# Nanobody substitutions at the interface with a DUF1871 protein

The starting design was a 119-residue nanobody (VHH), modelled with its CDR2 loop against a helical face of the target, a DUF1871 domain-containing protein from Bacteroidota. The structures and binding effects described here were computed, not measured.

Target sequence, possibly one domain of the protein: MNEELIEKVKQILTEWNPLGDYASEVEDLNNYETEAIDILFYLNKKSSVERINKVMVEIVSDAFGLLDDFEDTLQYAEKIKKSLNE

Starting nanobody: QVQLVESGGGLVQAGGTLKLSCAASGSISSINSMAWYRQAPGKQRELVASILKLGFTGYADSVKGRFTISKDNAENTLYLRMNSLKPEDTAVYYCKATTYSNGVRDSYWGQGTQVTVSS

In silico complex, binder last:
Amino acid sequence: MNEELIEKVKQILTEWNPLGDYASEVEDLNNYETEAIDILFYLNKKSSVERINKVMVEIVSDAFGLLDDFEDTLQYAEKIKKSLNE
Amino acid sequence: QVQLVESGGGLVQAGGTLKLSCAASGSISSINSMAWYRQAPGKQRELVASILKLGFTGYADSVKGRFTISKDNAENTLYLRMNSLKPEDTAVYYCKATTYSNGVRDSYWGQGTQVTVSS
Repeated sequence: MNEELIEKVKQILTEWNPLGDYASEVEDLNNYETEAIDILFYLNKKSSVERINKVMVEIVSDAFGLLDDFEDTLQYAEKIKKSLNE
Repeated sequence: QVQLVESGGGLVQAGGTLKLSCAASGSISSINSMAWYRQAPGKQRELVASILKLGFTGYADSVKGRFTISKDNAENTLYLRMNSLKPEDTAVYYCKATTYSNGVRDSYWGQGTQVTVSS
């Protein structure tokens, strides 16, 4: 697993901020490191933005028990796509 | 409560094919992902392949292009088809399910099935 890529995805997930104010209450969140690693396991350079978005939302939702519809998540999936191709 | 039972392991010559099965039973509606892990003698257990609830799959670099994970939702059975087997694939293979229900995340493991690849 590429450590530089993991750090980029952690930054993107932190920017997205799916937990909002609750993030400060999660022990060992470490900028969503576990989620970043999990997400990247399912992706490659050929992964579409739509696939990335669905994987990202599913993993984050499952990790934290979130059932809310997230809005505007495609922009973060686009950043992940860009990071995969750098 | 989820029970996982692996089968399909055995002895095979290098270059051969095996198909592992993992039958899931119990409270299976709460399963949000399933995976295959393996552990070779003297090594740590490692993730081999995983499948998400929505069907997205991931693979370890060492098995990409050779192994295929799939799930039969009607039979609640996880599969791992292993092609072009190498001696370094020799390990005990474990099925894992991760559940999420009522704010609680749990992991369940099968007993393992031995895969031995002879040169």

Numbering is sequential along each chain and follows no antibody scheme. In CDR2, Ser50, Leu52 and Phe56 covered target Phe41, Tyr42, Arg51, Lys54, Val55, Glu58 and Ile59, while the backbone hydrogen-bonded to target Arg51 and Glu58. Framework Leu47 also rested on target Phe41. CDR1 reached target Asp62, and CDR3 reached target Phe64 and Gly65. Each round modified the baseline, meaning the best design up to that point, and was compared with it.

## CDR2 and the helix bearing target Glu58

Round 1 changed binder Phe56 to Trp, where the phenyl ring had lain against target Arg51, Lys54 and Val55. Computed binding went down, and Phe56 stayed. Tryptophan met the same three residues, so the contacts offered no clear explanation, although the larger ring may have fitted less well.

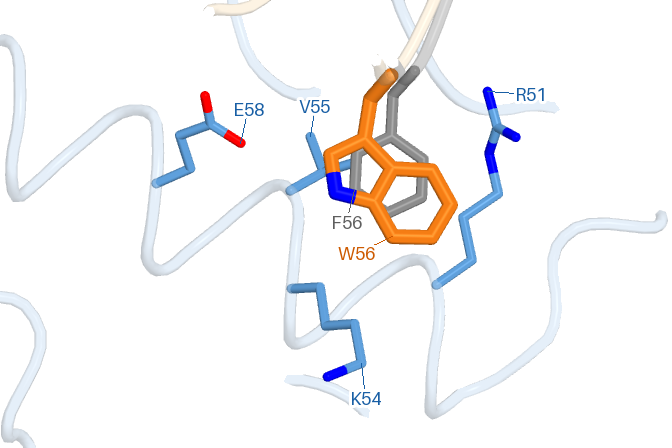
Phe56 to Trp near target Arg51, Lys54, Val55 and Glu58, with the old side chain gray, the new one orange and target residues blue. Only one of the repeated predictions is pictured each time, with dashes for its possible hydrogen bonds; the text goes by what most predictions agree on, which may be fewer bonds.

Round 2 combined Lys53 to Arg and Leu54 to Ser in CDR2. Both original residues hydrogen-bonded to target Glu58 through their backbones, and the leucine also leaned against it. The pair gave a predicted gain and entered the baseline. With the backbone bonds intact, Arg53 formed a salt bridge to target Asp62, the Ser54 hydroxyl bonded to Glu58, and binder Arg105 met target Ala63. Better pairing with the acidic surface was a plausible cause, though this round could not separate the substitutions.

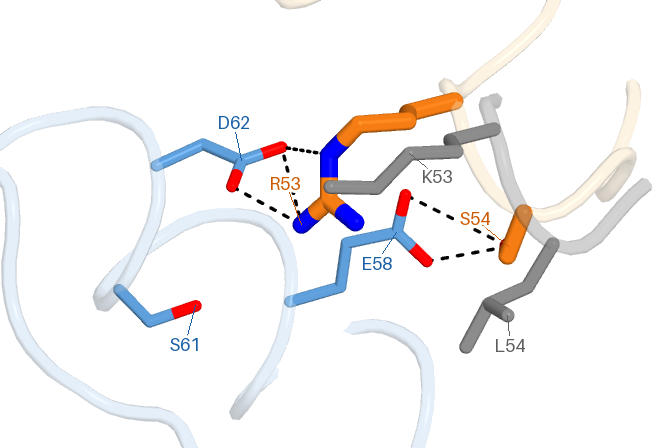
Lys53 to Arg and Leu54 to Ser beside target Glu58, Ser61 and Asp62.

In round 3, the substitution was Asn32 to Ser, at a CDR1 position resting on target Asp62. The modelled interaction got stronger, and Ser32 was kept. Serine still lay against Asp62, while binder Arg105 left target Ala63. No new contact accounted for the gain; the smaller side chain may simply have been easier to accommodate.

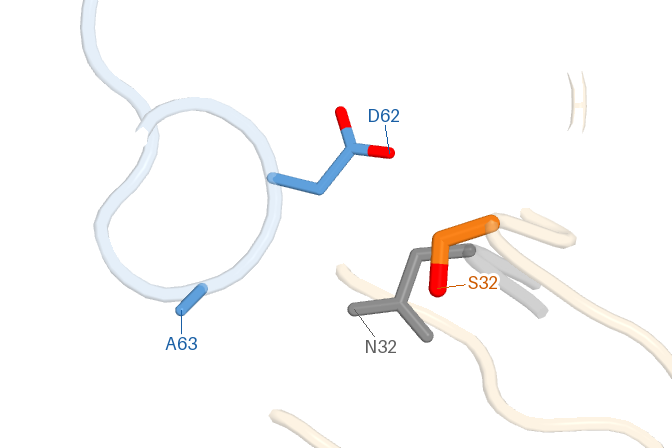
Asn32 to Ser beside target Asp62 and Ala63.

Round 4 paired Phe56 to Leu with Arg105 to Phe in CDR3. Phe56 covered target Arg51, Lys54 and Val55, and Arg105 at this stage made a salt bridge with target Asp38. The variant underperformed in silico and was dropped. Leu56 no longer reached Arg51, and Phe105 exchanged the charge pair for contact with target Ala63. Either loss could have been responsible.

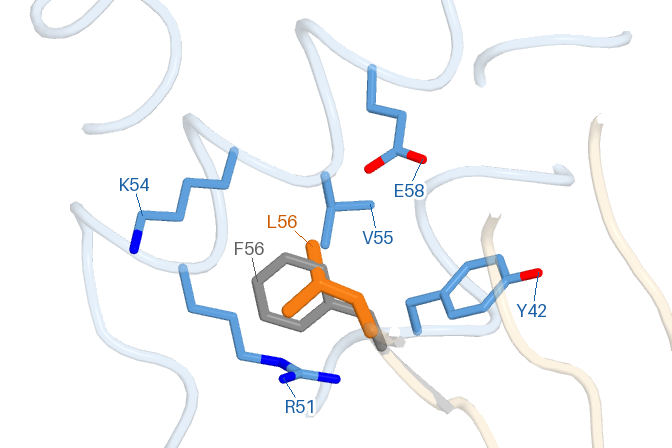
Phe56 to Leu among target Tyr42, Arg51, Lys54, Val55 and Glu58.

Round 5 tested Ser54 to Leu alone, replacing a residue that bonded to target Glu58 through both backbone and hydroxyl. The result was a predicted loss, so serine remained. Leucine kept the backbone bond but could offer the carboxylate only a nonpolar side chain. This suggested that the hydroxyl had contributed to the gain in round 2.

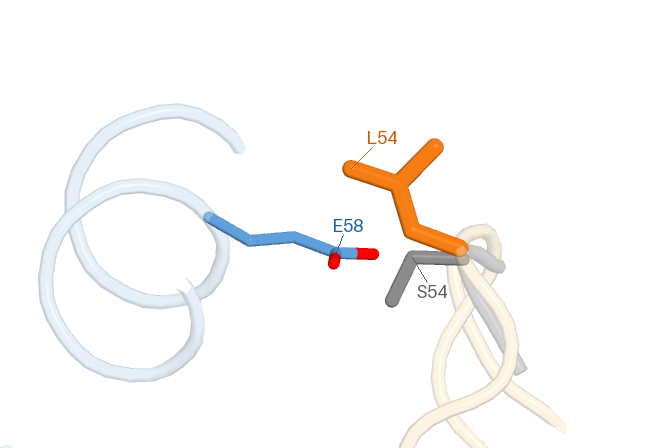
Ser54 to Leu next to target Glu58.

## CDR3 and CDR1 at the interface margin

Round 6 introduced Gly103 to Leu at a CDR3 position with no steady target contact. Computed binding was essentially unchanged, and glycine was retained. Leucine only grazed target Phe64, probably burying too little surface to matter.

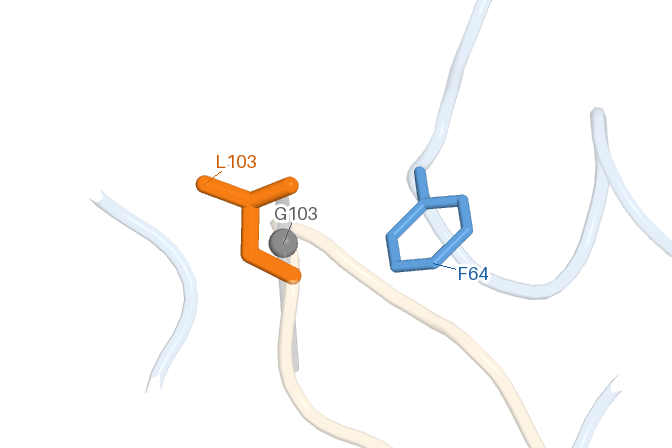
Gly103 to Leu near target Phe64.

Round 7 made the CDR1 substitution Ile31 to Met, also at a position without a lasting target contact. It outperformed the baseline in silico and was carried forward. Methionine stayed clear of the target too, although binder Arg105 regained contact with target Ala63. The contacts did not explain the gain well, and any effect was presumably indirect.

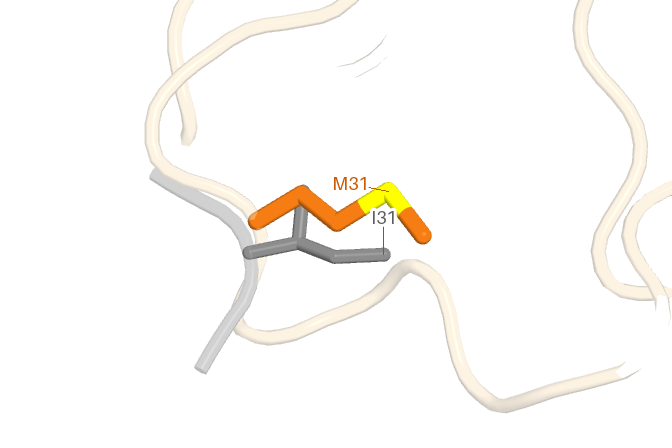
Ile31 to Met, with no target residue close enough to draw.

## CDR2 across target Tyr42 and Arg51

Round 8 combined Leu52 to Ile and Thr57 to Ile. Leu52 nestled against target Tyr42, Glu58 and Ile59, and the Thr57 backbone bonded to target Arg51. Computed binding fell sharply, and neither was kept. Ile52 lost contact with Ile59, while Ile57 lost the hydrogen bond and only brushed Tyr42 and Arg51. Branching closer to the backbone may have spoiled the fit at 52, but both positions had given something up.

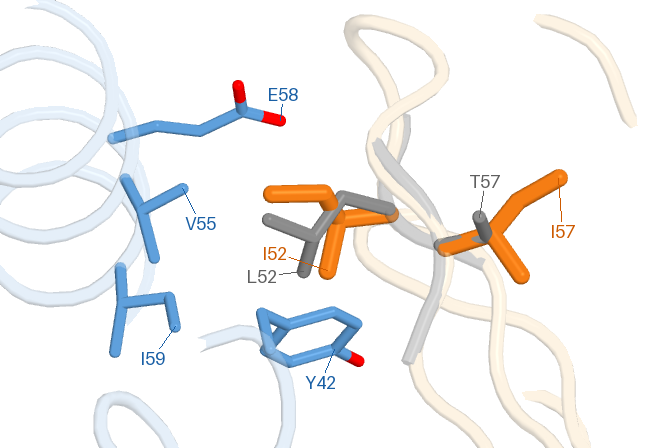
Leu52 to Ile and Thr57 to Ile near target Tyr42, Val55, Glu58 and Ile59.

Round 9 coupled Leu52 to Tyr, at the same packed site, with Tyr59 to Asp, where the binder's ring just skimmed target Phe41. A large predicted loss left the baseline in place. The pose shifted: Tyr52 hydrogen-bonded to target Asp38 and lay against Tyr42, Ile59 and Asp62, while Asp59 remained marginal. Binder Ser32 and Ser54 found new hydrogen bonds, but Ser50 stopped packing against target Phe41 and Tyr42. Tyrosine was possibly too bulky for the leucine's place, though the aspartate could have contributed.

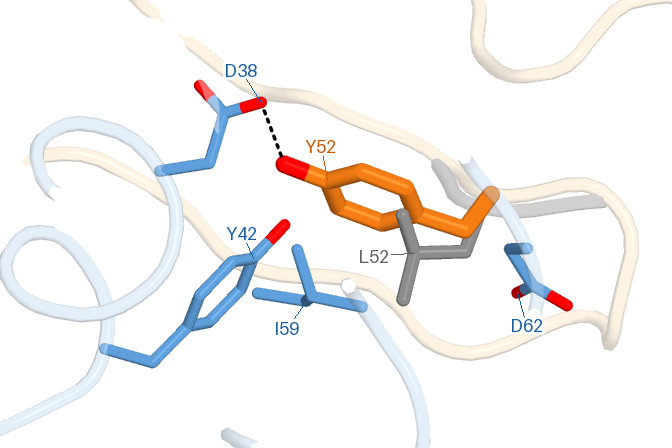
Leu52 to Tyr among target Asp38, Tyr42, Ile59 and Asp62, with the earlier binder overlaid on the variant's pose.

Round 10 changed Thr57 to Gln, at the residue whose backbone bonded to target Arg51. The modelled interaction was about as strong as before, and threonine stayed. Glutamine preserved the bond, suggesting that the side chain could vary provided the backbone held its position.

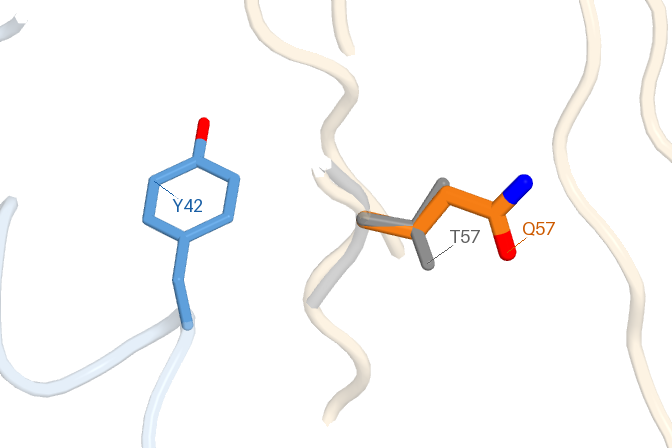
Thr57 to Gln near target Tyr42.

## CDR3 and the far end of CDR2

Round 11 brought together Tyr59 to Val and Tyr100 to Arg. Binder Tyr59 scarcely reached target Phe41, whereas Tyr100 in CDR3 spanned target Asp62 through Gly65 and hydrogen-bonded to the backbones of Phe64 and Gly65. Computed binding went up, and both joined the baseline.

Val59 stayed peripheral. Arg100 formed a salt bridge with target Asp62, bonded to the backbones of Asp62 and Ala63, and rested on Gly65. Binder Ser32 now hydrogen-bonded to Asp62, and Arg105 gained a salt bridge there as Arg53 lost its own. A positive side chain suits both a carboxylate and the exposed carbonyls at a helix end, making Arg100 the likelier contributor, although it was not tested alone.

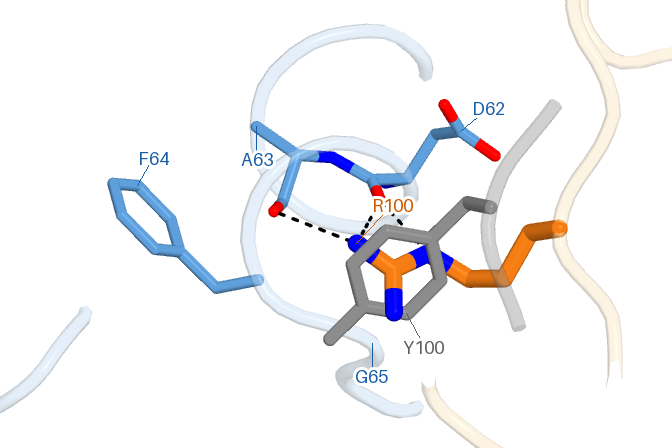
Tyr100 to Arg beside target Asp62, Ala63, Phe64 and Gly65.

Round 12 applied Gly58 to Asp and Val59 to Tyr. Binder Gly58 lightly touched target Phe41 and Tyr42, and Val59 lightly touched Phe41. The pair was expected to hurt binding badly and was discarded. No reliable binding arrangement emerged. Because earlier designs had accommodated Tyr59, suspicion fell on placing a charged side chain where glycine had sat near two aromatic rings.

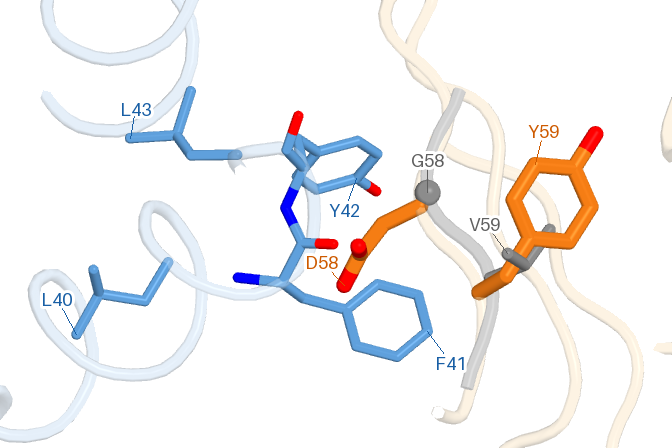
Gly58 to Asp and Val59 to Tyr near target Leu40, Phe41, Tyr42 and Leu43, with the variant overlaid on the baseline pose.

## Hydrogen bonds to target Glu58 and Asp62

Round 13 tried Ser54 to Asn, replacing the binder residue with two bonds to target Glu58. The modelled interaction weakened, and serine stayed. Asparagine hardly contacted Glu58, and the neighbouring Arg53 lost its backbone bond as well. Polarity alone was apparently insufficient, and serine's short reach probably mattered.

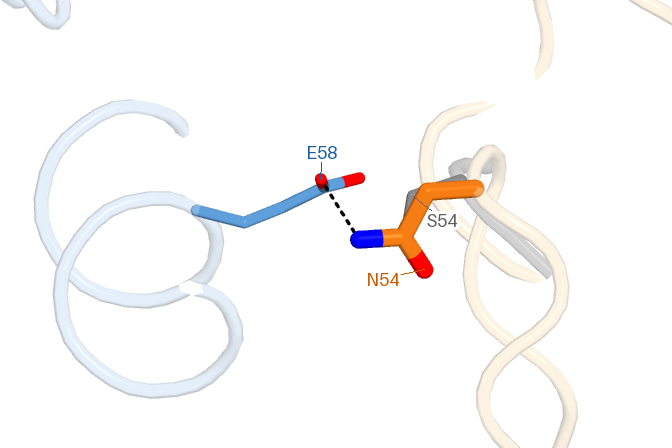
Ser54 to Asn next to target Glu58.

Round 14 joined Ser54 to Gly with Arg105 to Gln, altering a hydrogen-bond partner of target Glu58 and a salt-bridge partner of target Asp62. This variant underperformed in silico and was set aside. Gly54 kept only the backbone bond, and Gln105 made glancing contact with Asp62 and Ala63. Binder Arg53 recovered its bridge to Asp62, but Arg100 lost its bridge and Ser32 its hydrogen bond. The thinner polar network likely explained the decline, with neither substitution isolated.

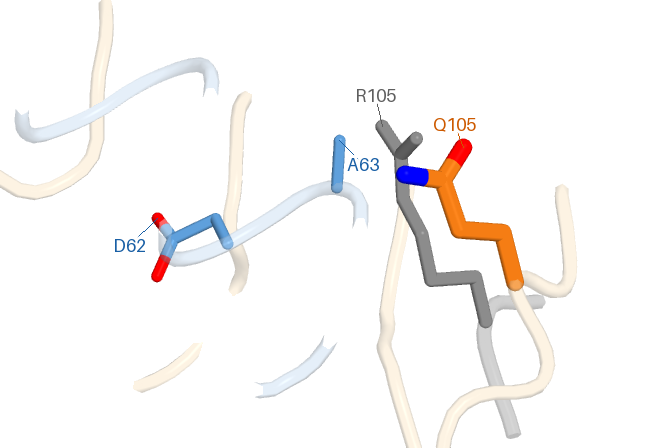
Arg105 to Gln beside target Asp62 and Ala63.

## The surface around target Phe41 and Tyr42

Round 15 combined Leu52 to Tyr with Val59 to Tyr. Leu52 by then contacted target Tyr42, Val55, Glu58 and Ile59, while Val59 grazed Phe41. Computed binding dropped steeply, and the baseline stood. The variant could not be placed confidently on the target. Together with round 9, this pointed toward crowding by Tyr52, without proving it.

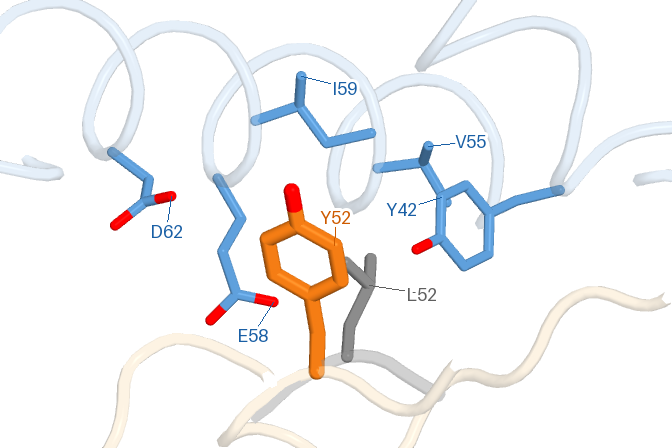
Leu52 to Tyr among target Tyr42, Val55, Glu58, Ile59 and Asp62.

Round 16 paired Leu52 to Gly with Ser54 to Asp, replacing the packed leucine and the hydroxyl bonded to target Glu58. The predicted loss was large, and both were rejected. Gly52 made only faint contact with target Tyr42 and Glu58. Asp54 kept the backbone bond but brought a negative charge close to Glu58. At target Asp62, binder Arg53 regained a salt bridge while Ser32 and Arg105 lost their bonds. An unfilled hydrophobic site and charge repulsion were both plausible causes.

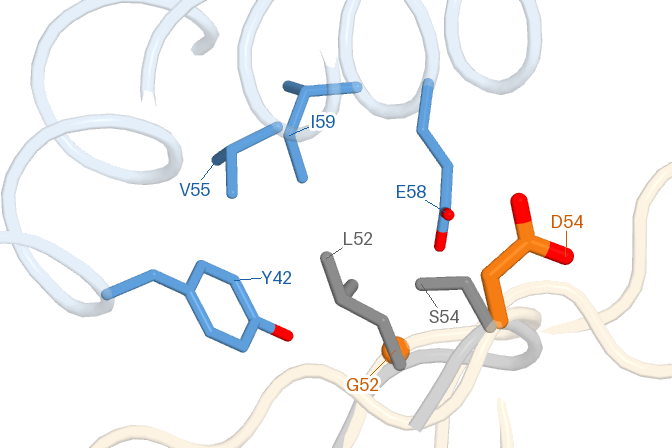
Leu52 to Gly and Ser54 to Asp near target Tyr42, Val55, Glu58 and Ile59.

Round 17 substituted Ser50 to Pro, where serine lay against target Phe41 and Tyr42 and hydrogen-bonded to the latter. The modelled interaction became much weaker, so Ser50 remained. Proline touched both rings but lacked the hydrogen bond. That loss probably mattered, and proline may also have strained the binder's strand.

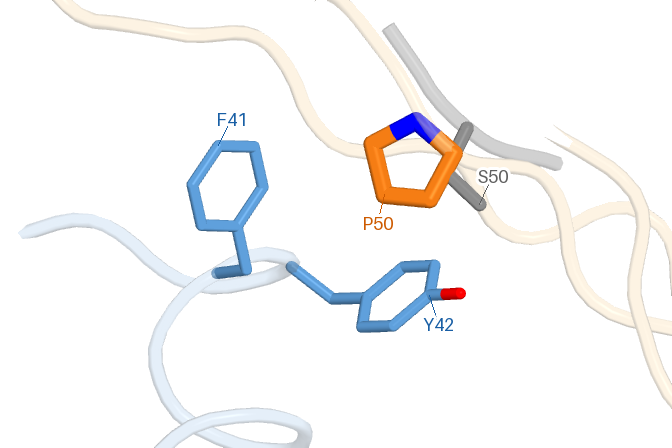
Ser50 to Pro against target Phe41 and Tyr42.

Round 18 combined Thr57 to Lys and Gly58 to Phe. The threonine backbone bonded to target Arg51, and the glycine just reached target Phe41 and Tyr42. The variant fell far below the baseline in silico and was not adopted. The nanobody took a different pose, with Lys57 making no steady contact and Phe58 resting on target Tyr22. The ring may have lacked room in the original pose, or lysine may have been repelled by Arg51.

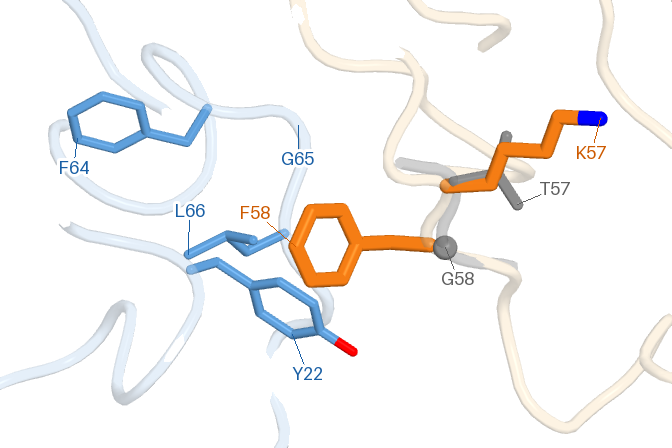
Thr57 to Lys and Gly58 to Phe with target Tyr22, Phe64, Gly65 and Leu66, showing the earlier binder overlaid on the variant's pose.

## The complete interface

The best design overall came from round 11. It carried Ile31 to Met, Asn32 to Ser, Lys53 to Arg, Leu54 to Ser, Tyr59 to Val and Tyr100 to Arg. Its predicted binding was far better than that of the starting design, and its interface was modelled with confidence.

Final nanobody: QVQLVESGGGLVQAGGTLKLSCAASGSISSMSSMAWYRQAPGKQRELVASILRSGFTGVADSVKGRFTISKDNAENTLYLRMNSLKPEDTAVYYCKATTRSNGVRDSYWGQGTQVTVSS

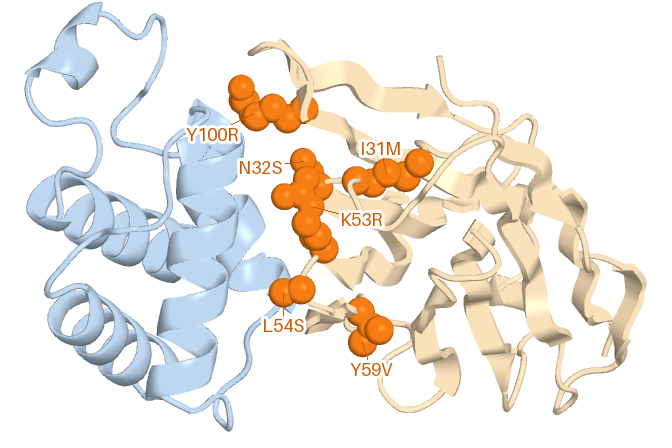
The whole final complex, with the target pale blue, the binder pale orange and side chains differing from the start as orange spheres.

The predictions favored a closely fitted CDR2 on the target's helices: Ser50 bonding to target Tyr42 beside framework Leu47 on Phe41, a leucine at 52 filling the site between Tyr42, Val55, Glu58 and Ile59, and Phe56 covering Arg51, Lys54 and Val55. Backbone bonds from binder positions 53, 54 and 57 anchored the loop. The target's acidic residues were best met by small hydroxyls and positive charges, with Ser54 at Glu58 and Ser32, Arg100 and Arg105 around Asp62.

The predictions argued against proline at binder position 50, tryptophan at 56, and leucine or asparagine at 54. On the evidence of paired substitutions only, they also discouraged replacing Leu52, adding a side chain at Gly58, removing the charge of Arg105, or placing an acidic residue next to target Glu58.